The target was flavin reductase from Micromonospora.

Target sequence: MSENRSQQHRDRRPMPDPHEPVSPSWQCRDCGREWPCPSRRQILLDEYRQQSTNLRVYLATCLTSATQDLTANPADLRDRFLGWVPHRVWS

Starting nanobody, numbered sequentially along the chain: QVQLQESGGGLVQPGGSLRLSCAASGFTFSDYAMSWVRQAPGEGREWVSSINPRGSYPYYADSVKGRFTIARDNVKNTLYLLMDSLKSDDTAVYYCARASIKLRRGDVSWGQGTQVTVSS

The two are predicted to dock like this:
Amino acid sequence: MSENRSQQHRDRRPMPDPHEPVSPSWQCRDCGREWPCPSRRQILLDEYRQQSTNLRVYLATCLTSATQDLTANPADLRDRFLGWVPHRVWS
Amino acid sequence: QVQLQESGGGLVQPGGSLRLSCAASGFTFSDYAMSWVRQAPGEGREWVSSINPRGSYPYYADSVKGRFTIARDNVKNTLYLLMDSLKSDDTAVYYCARASIKLRRGDVSWGQGTQVTVSS
């Protein structure tokens, strides 16, 4: 894929995000568990505070992409990627 | 210049059907998974459905499973939402959405939305 733009700023390059997925296995790079691992789930909940719809859209995008790499039952993949996201009524 | 333009909304009675369209331009449509999101009056936005770039493996929110069908036409660069057995709870503005898994946070591009009103 496209190179990260931050390659031009090596002295100030941000660290890779912890617990990112590895393609095509969709395992966590750092802990080896199925992505999103427990640590990544917490990071995402913190990053998407008050933006749960954007989180669901992002994870659904990941889910649909993962179906091209993984052979698991579609319902199991849905639970893995989306089932852990809290249902909260925010106004 | 990502552009997403929804259409096909309107007034429909409970139990009725409607088909929404989203015309996409400014990016290679067939490379991206696409989603529908809706926002009911006074509520936050709700994810409805997503479909992968090839048009397979659709996913749906529990609230619409069995009633809604997402589809895409990669020749016409158009995303669809076929809505059957409509209920008053489906009243909302419906948005077409594109996200990228390559973005750290995954900013979402939205259209302007199309109003669906289910009323007797």
């Amino acid at each position: 894929m496209s190179e990260n733009r931050s390659q031009q700023h090596r002295d100030r390059r941000p660290m890779p995000d912890p617990h990112e997925p590895v393609s095509p296995s969709w395992q966590c790079r750092d802990c080896g568990r199925e992505w999103p691992c427990p640590s990544r789930r917490q990071i995402l909940l913190d990053e998407y505070r008050q933006q749960s719809t954007n989180l669901r859209v992002y994870l659904a995008t990941c889910l649909t992409s993962a179906t091209q790499d993984l052979t698991a039952n579609p319902a199991d993949l849905r639970d893995r990627f989306l089932g852990w996201v809290p249902h909260r009524v925010w106004s | 210049q990502v552009q997403l333009q929804e259409s096909g909304g309107g007034l429909v009675q409970p139990g009725g059907s409607l088909r929404l369209s989203c015309a996409a331009s400014g990016f290679t449509f067939s490379d991206y998974a696409m989603s529908w999101v809706r926002q009911a009056p006074g509520e936050g936005r709700e994810w409805v459905s997503s479909i992968n770039p090839r048009g397979s493996y659709p996913y749906y929110a529990d609230s619409v499973k069995g009633r809604f069908t997402i589809a895409r036409d990669n020749v016409k660069n158009t995303l669809y939402l076929l809505m059957d057995s409509l209920k008053s709870d489906d009243t909302a503005v419906y948005y077409c959405a594109r996200a990228s898994i390559k973005l750290r946070r995954g900013d979402v591009s939205w259209g302007q939305g199309t109003q669906v009103t289910v009323s007797s």

All structures and binding effects described here were predicted by computation, and none was measured in a laboratory.

## Mutant 1: S35P and R104N

Given S35P and R104N, the binder was predicted to bind worse than the starting sequence, which remained the parent. Binder Arg104, in CDR3, had formed a salt bridge with target Asp17, while Ser35 had only grazed target Val57. The mutant could not be placed reliably. Loss of the positive charge or strain from proline could have been responsible.

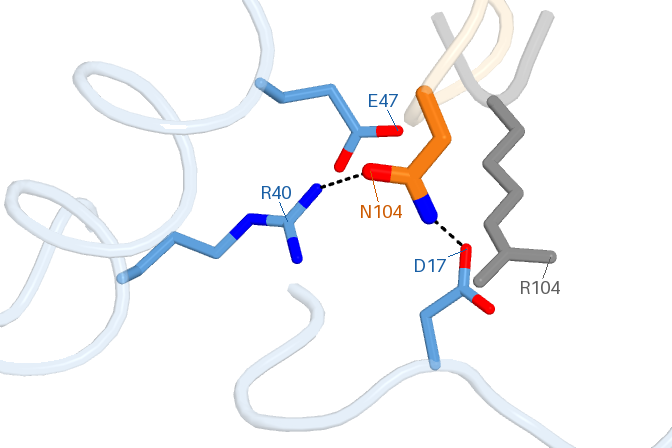
R104N is shown near target Asp17, Arg40 and Glu47, with the old side chain gray, the new one orange and target residues blue. Here and below, any dashes link polar atoms that lie close in one sampled model; the text follows the consensus of the predictions, so the two can differ.

## Mutant 2: A99R and I101F

All told, the A99R/I101F mutant bound far more weakly in the model and was set aside. In the parent's CDR3, Ile101 had rested against target Thr61 and Cys62, and Ala99 had brushed target Val57 and Thr61. No dependable binding geometry emerged, suggesting that the helix left too little room for one or both larger side chains.

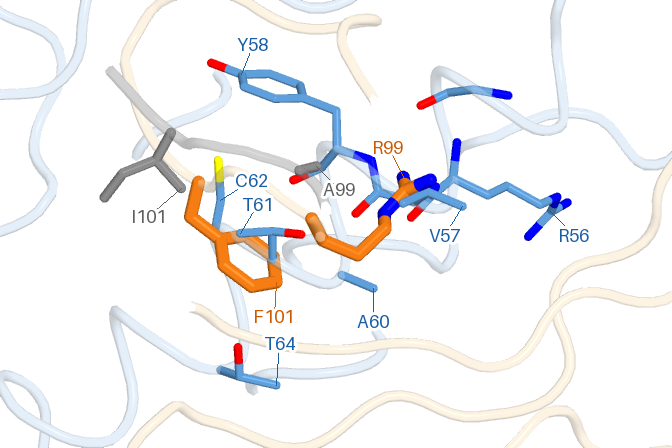
I101F and A99R are laid onto the parent's pose beside target Val57, Tyr58, Thr61 and Cys62.

## Mutant 3: L103S and R105G

Mutant L103S/R105G, assessed against the target, showed a predicted gain in affinity and became the parent sequence. Binder Gly105 gave up arginine's packing against target Glu47 and Tyr48 but kept the hydrogen bond to Tyr48, which needed only its backbone. Binder Ser103, like leucine before it, lightly touched target Tyr58. These contacts did not explain the gain.

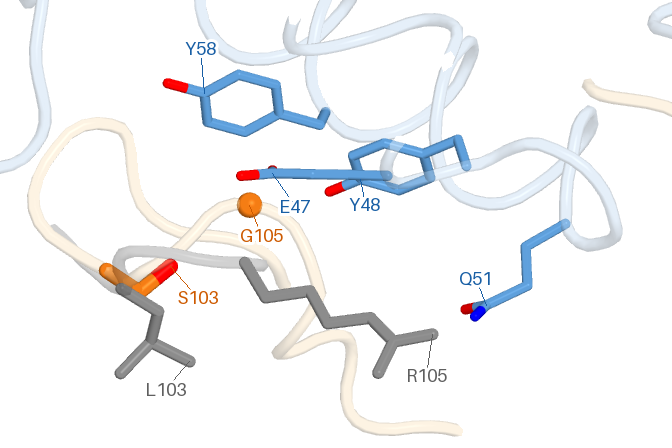
R105G and L103S are shown with target Glu47, Tyr48, Gln51 and Tyr58.

## Mutant 4: S50R and S56E

With S50R and S56E, the binder was expected to bind far worse, and the parent sequence was retained. Binder Ser50, in CDR2, had sat against target Ala60, whereas Ser56 had no consistent partner. The mutant found no convincing orientation. Crowding was a plausible cause, since a long, charged arginine had entered a site where small side chains met.

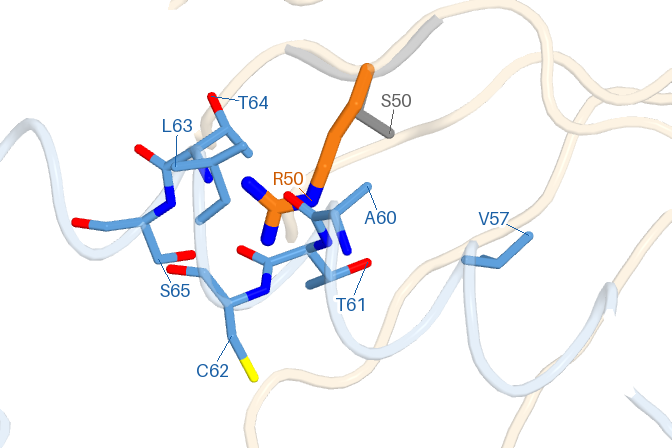
S50R is laid onto the parent's pose near target Ala60, Thr61 and Thr64.

## Mutant 5: I101H and V108Y

Overall, the I101H/V108Y mutant was computed to bind far more weakly and was dropped. Binder Ile101 had nestled against target Trp26, Thr61 and Cys62, and binder Val108 against target Asn54 and Val57. The new complex was too uncertain to interpret, but both sites had exchanged compact aliphatic groups for broader, more polar rings that may have fitted poorly.

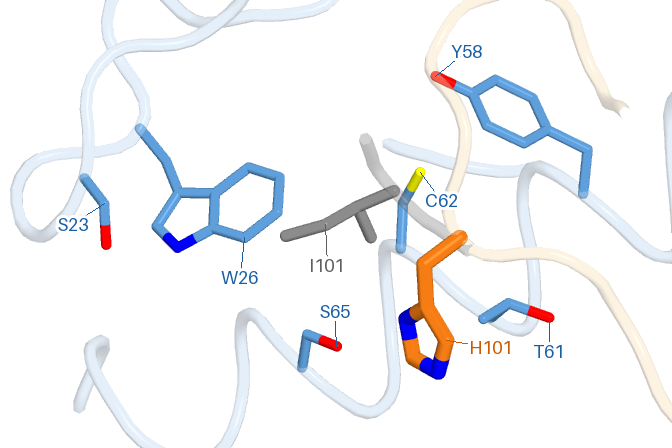
I101H is shown among target Trp26, Tyr58, Thr61 and Cys62.

## Mutant 6: S50F and R104M

For mutant S50F/R104M, the prediction was a large loss in affinity, so the parent sequence stood. No trustworthy complex was obtained. Binder Arg104 had made only marginal contact with target Asp17 in this parent, while binder Ser50 had lain against target Ala60. The bulk of phenylalanine thus seemed the likelier cause, although the substitutions were not separated.

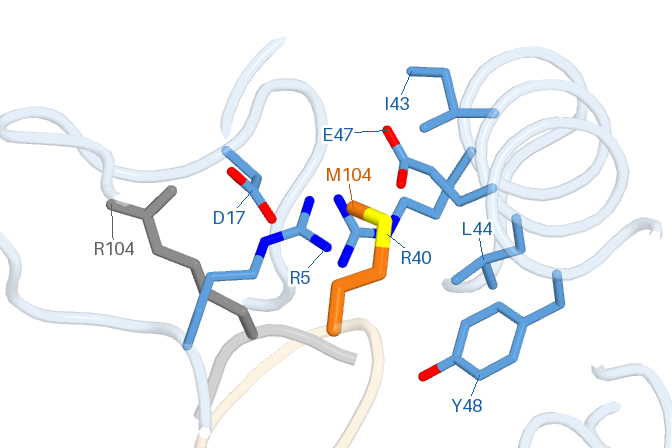
R104M is shown near target Asp17, Arg40, Glu47 and Tyr48.

## Mutant 7: P53A and V108I

Once given P53A and V108I, the binder was predicted to bind far better, and both substitutions were carried forward. Binder Ile108 met target Asn54 and Val57 as valine had, and binder Ala53 kept proline's faint contact with target Gln68. Elsewhere, binder Ala33 and Val37 lost their packing against target Thr61 and Thr53, respectively. The contacts offered no clear explanation. Isoleucine's extra carbon may have filled its site better, or removing proline may have relaxed CDR2.

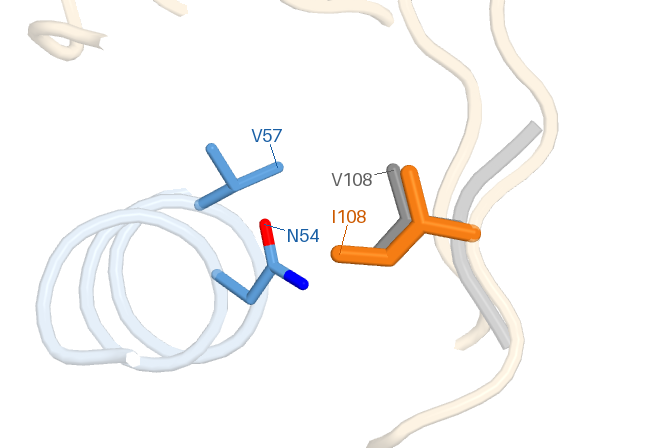
V108I is shown against target Asn54 and Val57.

## Mutant 8: N52L and Y57Q

Taken together, N52L and Y57Q made modelled binding far weaker and were not kept. Binder Asn52 and Tyr57 had both formed backbone hydrogen bonds to target Thr64, with the asparagine lying against target Thr64 and Gln68 and the tyrosine against Thr67. In the mutant, Leu52 met target Leu63 instead, and Gln57 scarcely reached target Arg78. The whole binder shifted, its framework Trp47 leaving target Val57 and Ala60 for Thr53. The original pair appeared to help hold the binder in register along the helix.

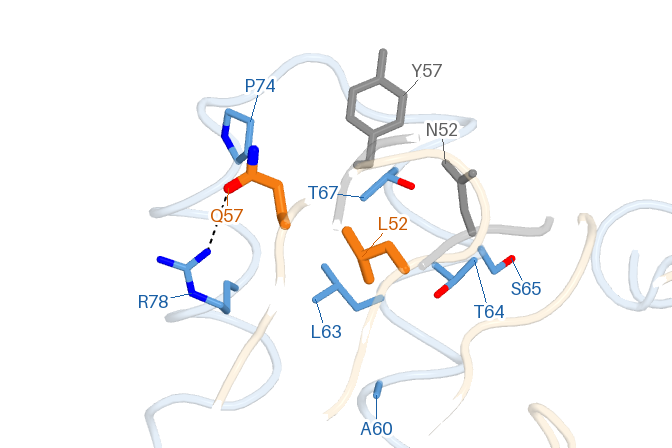
N52L and Y57Q are shown with target Leu63, Thr64, Thr67 and Arg78.

## Mutant 9: S100M and I108Y

Mutant S100M/I108Y, set against the target, showed a large computed loss in affinity and was discarded. Binder Ser100 had skimmed target Tyr58, and binder Ile108 had leaned on target Asn54 and Val57. As with the earlier Tyr108 mutant, no reliable arrangement emerged. This hinted that the ring was too large there, though methionine may have contributed.

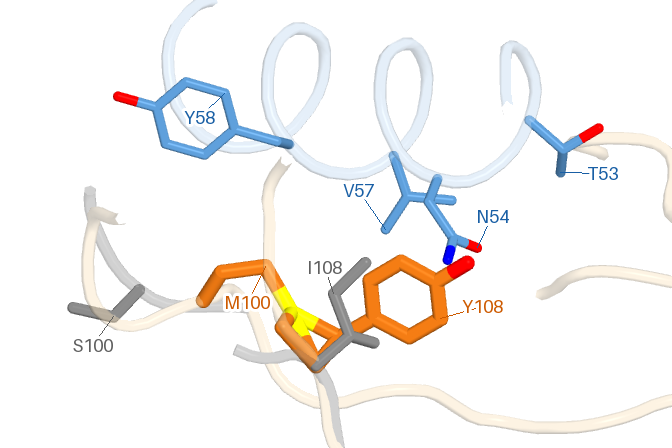
I108Y and S100M are laid onto the parent's pose beside target Thr53, Asn54, Val57 and Tyr58.

## Mutant 10: S50G and Y57V

Given S50G and Y57V, the binder was expected to bind far worse, leaving the parent sequence unchanged. Without a side chain, binder Gly50 no longer engaged target Ala60. Binder Val57 still met target Thr67 but lacked the backbone hydrogen bond to Thr64. Binder Asn52 also parted from target Gln68, and binder Tyr59 lost its hydrogen bond to the backbone of target Pro74. Trimming these side chains seemed to loosen CDR2 more widely.

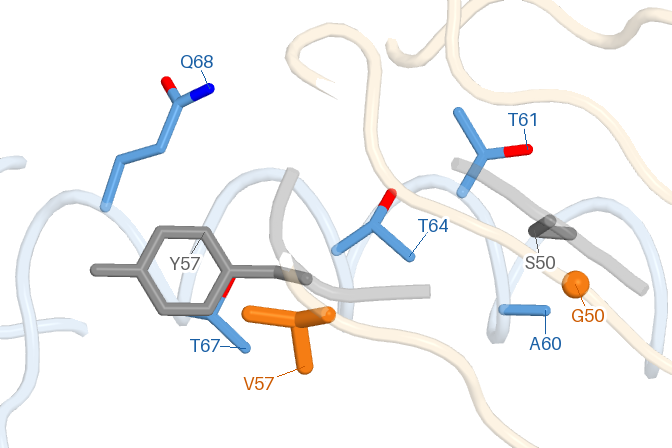
Y57V and S50G are shown with target Ala60, Thr64, Thr67 and Gln68.

## Mutant 11: S35M and Y59R

All told, the S35M/Y59R mutant was predicted to bind far more weakly and was not retained. Binder Tyr59 had spanned target Leu63, Thr64, Thr67 and Arg78 while hydrogen bonding to Pro74, whereas binder Ser35 had merely brushed target Val57 and Thr61. The mutant's placement was unresolved. Arginine probably reproduced the ring's packing poorly and may have been repelled by target Arg78, though a role for methionine was not excluded.

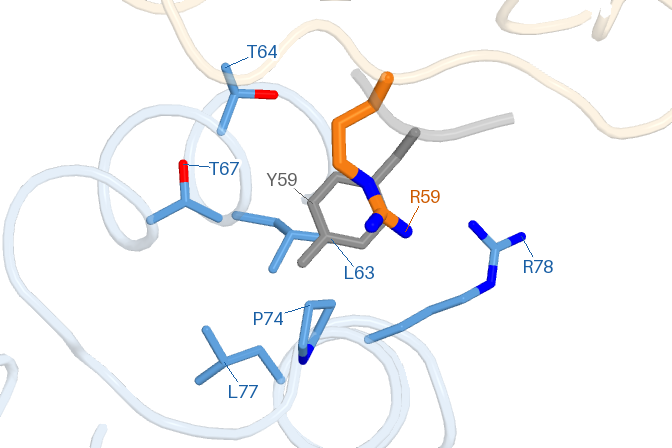
Y59R is shown among target Leu63, Thr64, Thr67, Pro74 and Arg78.

## Mutant 12: G106L and I108L

For mutant G106L/I108L, the model gave a large loss in affinity, and the parent sequence was kept. Binder Gly106 had lacked a stable partner, whereas Leu106 reached target Asn54 and Tyr58 and made a backbone hydrogen bond to Tyr48. However, binder Leu108 only grazed target Asn54 and Val57, and CDR2 lost its packing against target Ala60 and Gln68 and its hydrogen bond to Pro74. The new contacts apparently came at the expense of the wider fit.

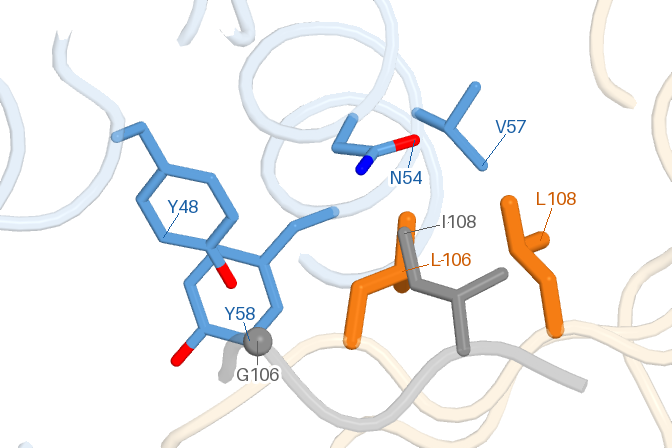
G106L and I108L are shown with target Tyr48, Asn54, Val57 and Tyr58.

## Mutant 13: Y59M and G106W

With Y59M and G106W, the binder was computed to bind far worse, and neither was adopted. Binder Met59 contacted target Ala60, Leu63 and Thr64 but lost tyrosine's reach to Thr67, Pro74 and Arg78. Binder Trp106 hardly engaged target Glu47 and Tyr48. Binder Ser50 and Asn52 lost their packing against target Ala60 and Gln68, and new contacts with target Glu47, Thr53 and Arg56 did not compensate. A flexible thioether seemed a poor replacement for a ring bearing a hydroxyl.

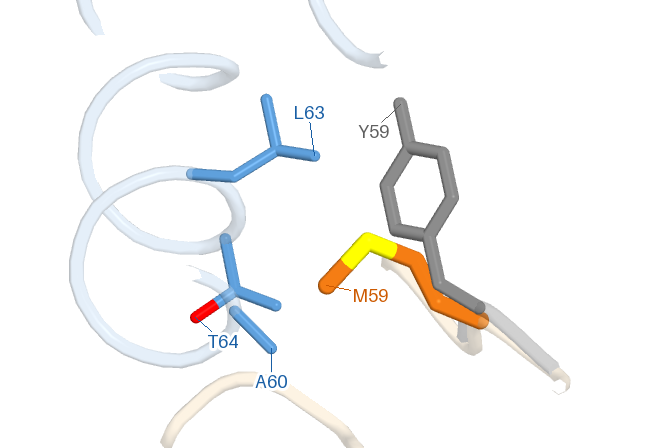
Y59M is shown near target Ala60, Leu63 and Thr64, with the parent laid onto the new pose.

## Mutant 14: S56Y and G105M

On balance, the S56Y/G105M mutant was predicted to bind about as well as the parent sequence, which stayed in place. Binder Tyr56, like serine, only skirted target Thr64. Binder Met105 traded glycine's backbone hydrogen bond to target Tyr48 for a glancing contact. Both positions appeared peripheral enough to accommodate extra bulk.

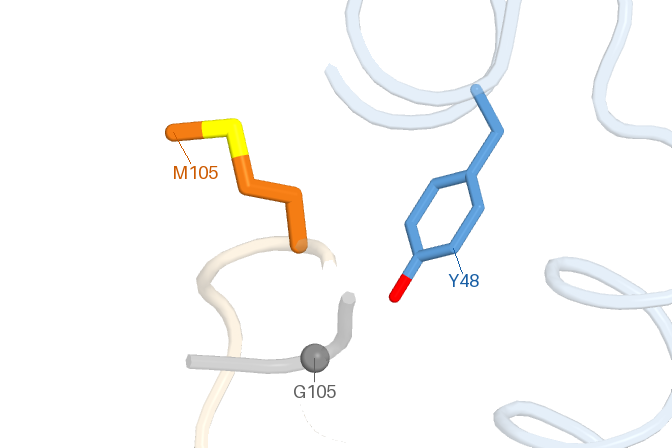
G105M is shown beside target Tyr48, with the parent laid onto the new pose.

## Mutant 15: S56D and I101V

Mutant S56D/I101V, assessed against the target, showed a predicted gain in affinity and became the parent sequence. Binder Val101 stayed against target Thr61 and Cys62 but no longer reached Trp26, and binder Asp56 lost serine's slight contact with target Thr64. Binder Asn52 gained a hydrogen bond to target Gln68, while binder Tyr59 switched its hydrogen bond from target Pro74 to Thr67. The benefit may have come from this resettling of CDR2, which could not be assigned to either substitution alone.

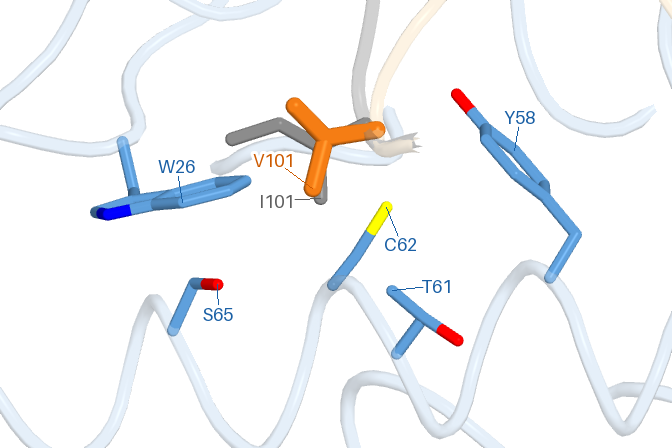
I101V is shown with target Trp26, Tyr58, Thr61 and Cys62.

## Mutant 16: Y57L and I108L

Given Y57L and I108L, the binder was expected to bind far worse, and the parent sequence was retained. Binder Leu57 kept tyrosine's contact with target Thr67 but not Gln68. Binder Asn52 also lost its hold on Gln68, and binder Ser50 left target Ala60. Binder Leu108 still lay against target Asn54 and Val57. The lost contacts clustered in CDR2 and suggested a role for the missing ring, although similar losses had accompanied Leu108 before.

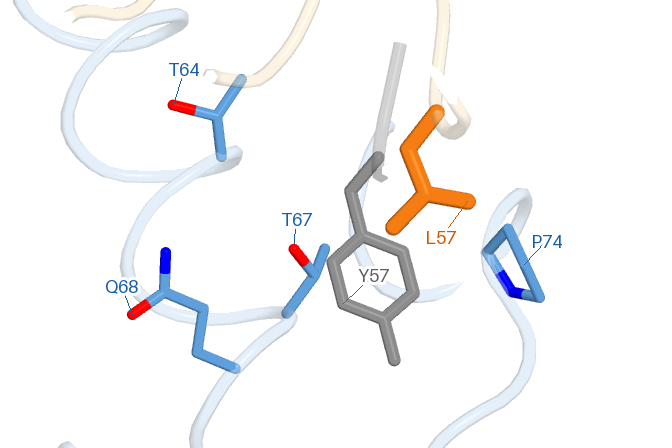
Y57L is shown with target Thr64, Thr67, Gln68 and Pro74.

## The resulting binder

The best design combined P53A, S56D, I101V, L103S, R105G and V108I. It was predicted to bind far better than the starting nanobody, through a confidently modelled interface.

Final sequence: QVQLQESGGGLVQPGGSLRLSCAASGFTFSDYAMSWVRQAPGEGREWVSSINARGDYPYYADSVKGRFTIARDNVKNTLYLLMDSLKSDDTAVYYCARASVKSRGGDISWGQGTQVTVSS

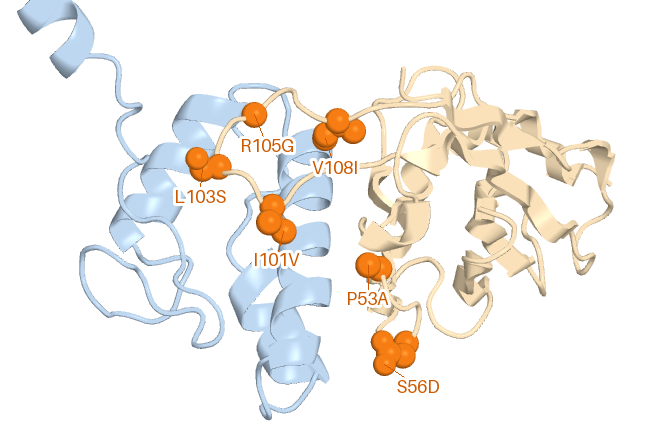
The final complex is shown with the target pale blue, the binder pale orange and side chains that differ from the start as orange spheres.

The predictions favored a binder fitted closely along the target's helical surface from Thr53 to Gln68. In CDR2, this meant a small Ser50 against target Ala60, a polar Asn52 bonded to target Gln68, and aromatic Tyr57 and Tyr59 around target Thr67. The unvaried framework residues Arg45 and Trp47 met target Thr53 and the patch around Val57, respectively, while binder Tyr60 and Asp62 held target Arg78 by a backbone hydrogen bond and a salt bridge.

In CDR3, the predictions favored compact, beta-branched side chains, with Val101 against target Thr61 and Cys62, and Ile108 against target Asn54 and Val57. Polar residues completed the site: binder Ser103 hydrogen bonded to target Asp17, Glu20 and Arg40, and binder Arg104 paired with target Asp17. Binder positions 56 and 105 accepted varied chemistry.

Because substitutions came in pairs, individual preferences remained inferences. The recurring patterns argued against bulky residues or glycine at binder position 50, replacement of Tyr57 or Tyr59, rings at 101 or 108, leucine at 108, and large side chains at 106.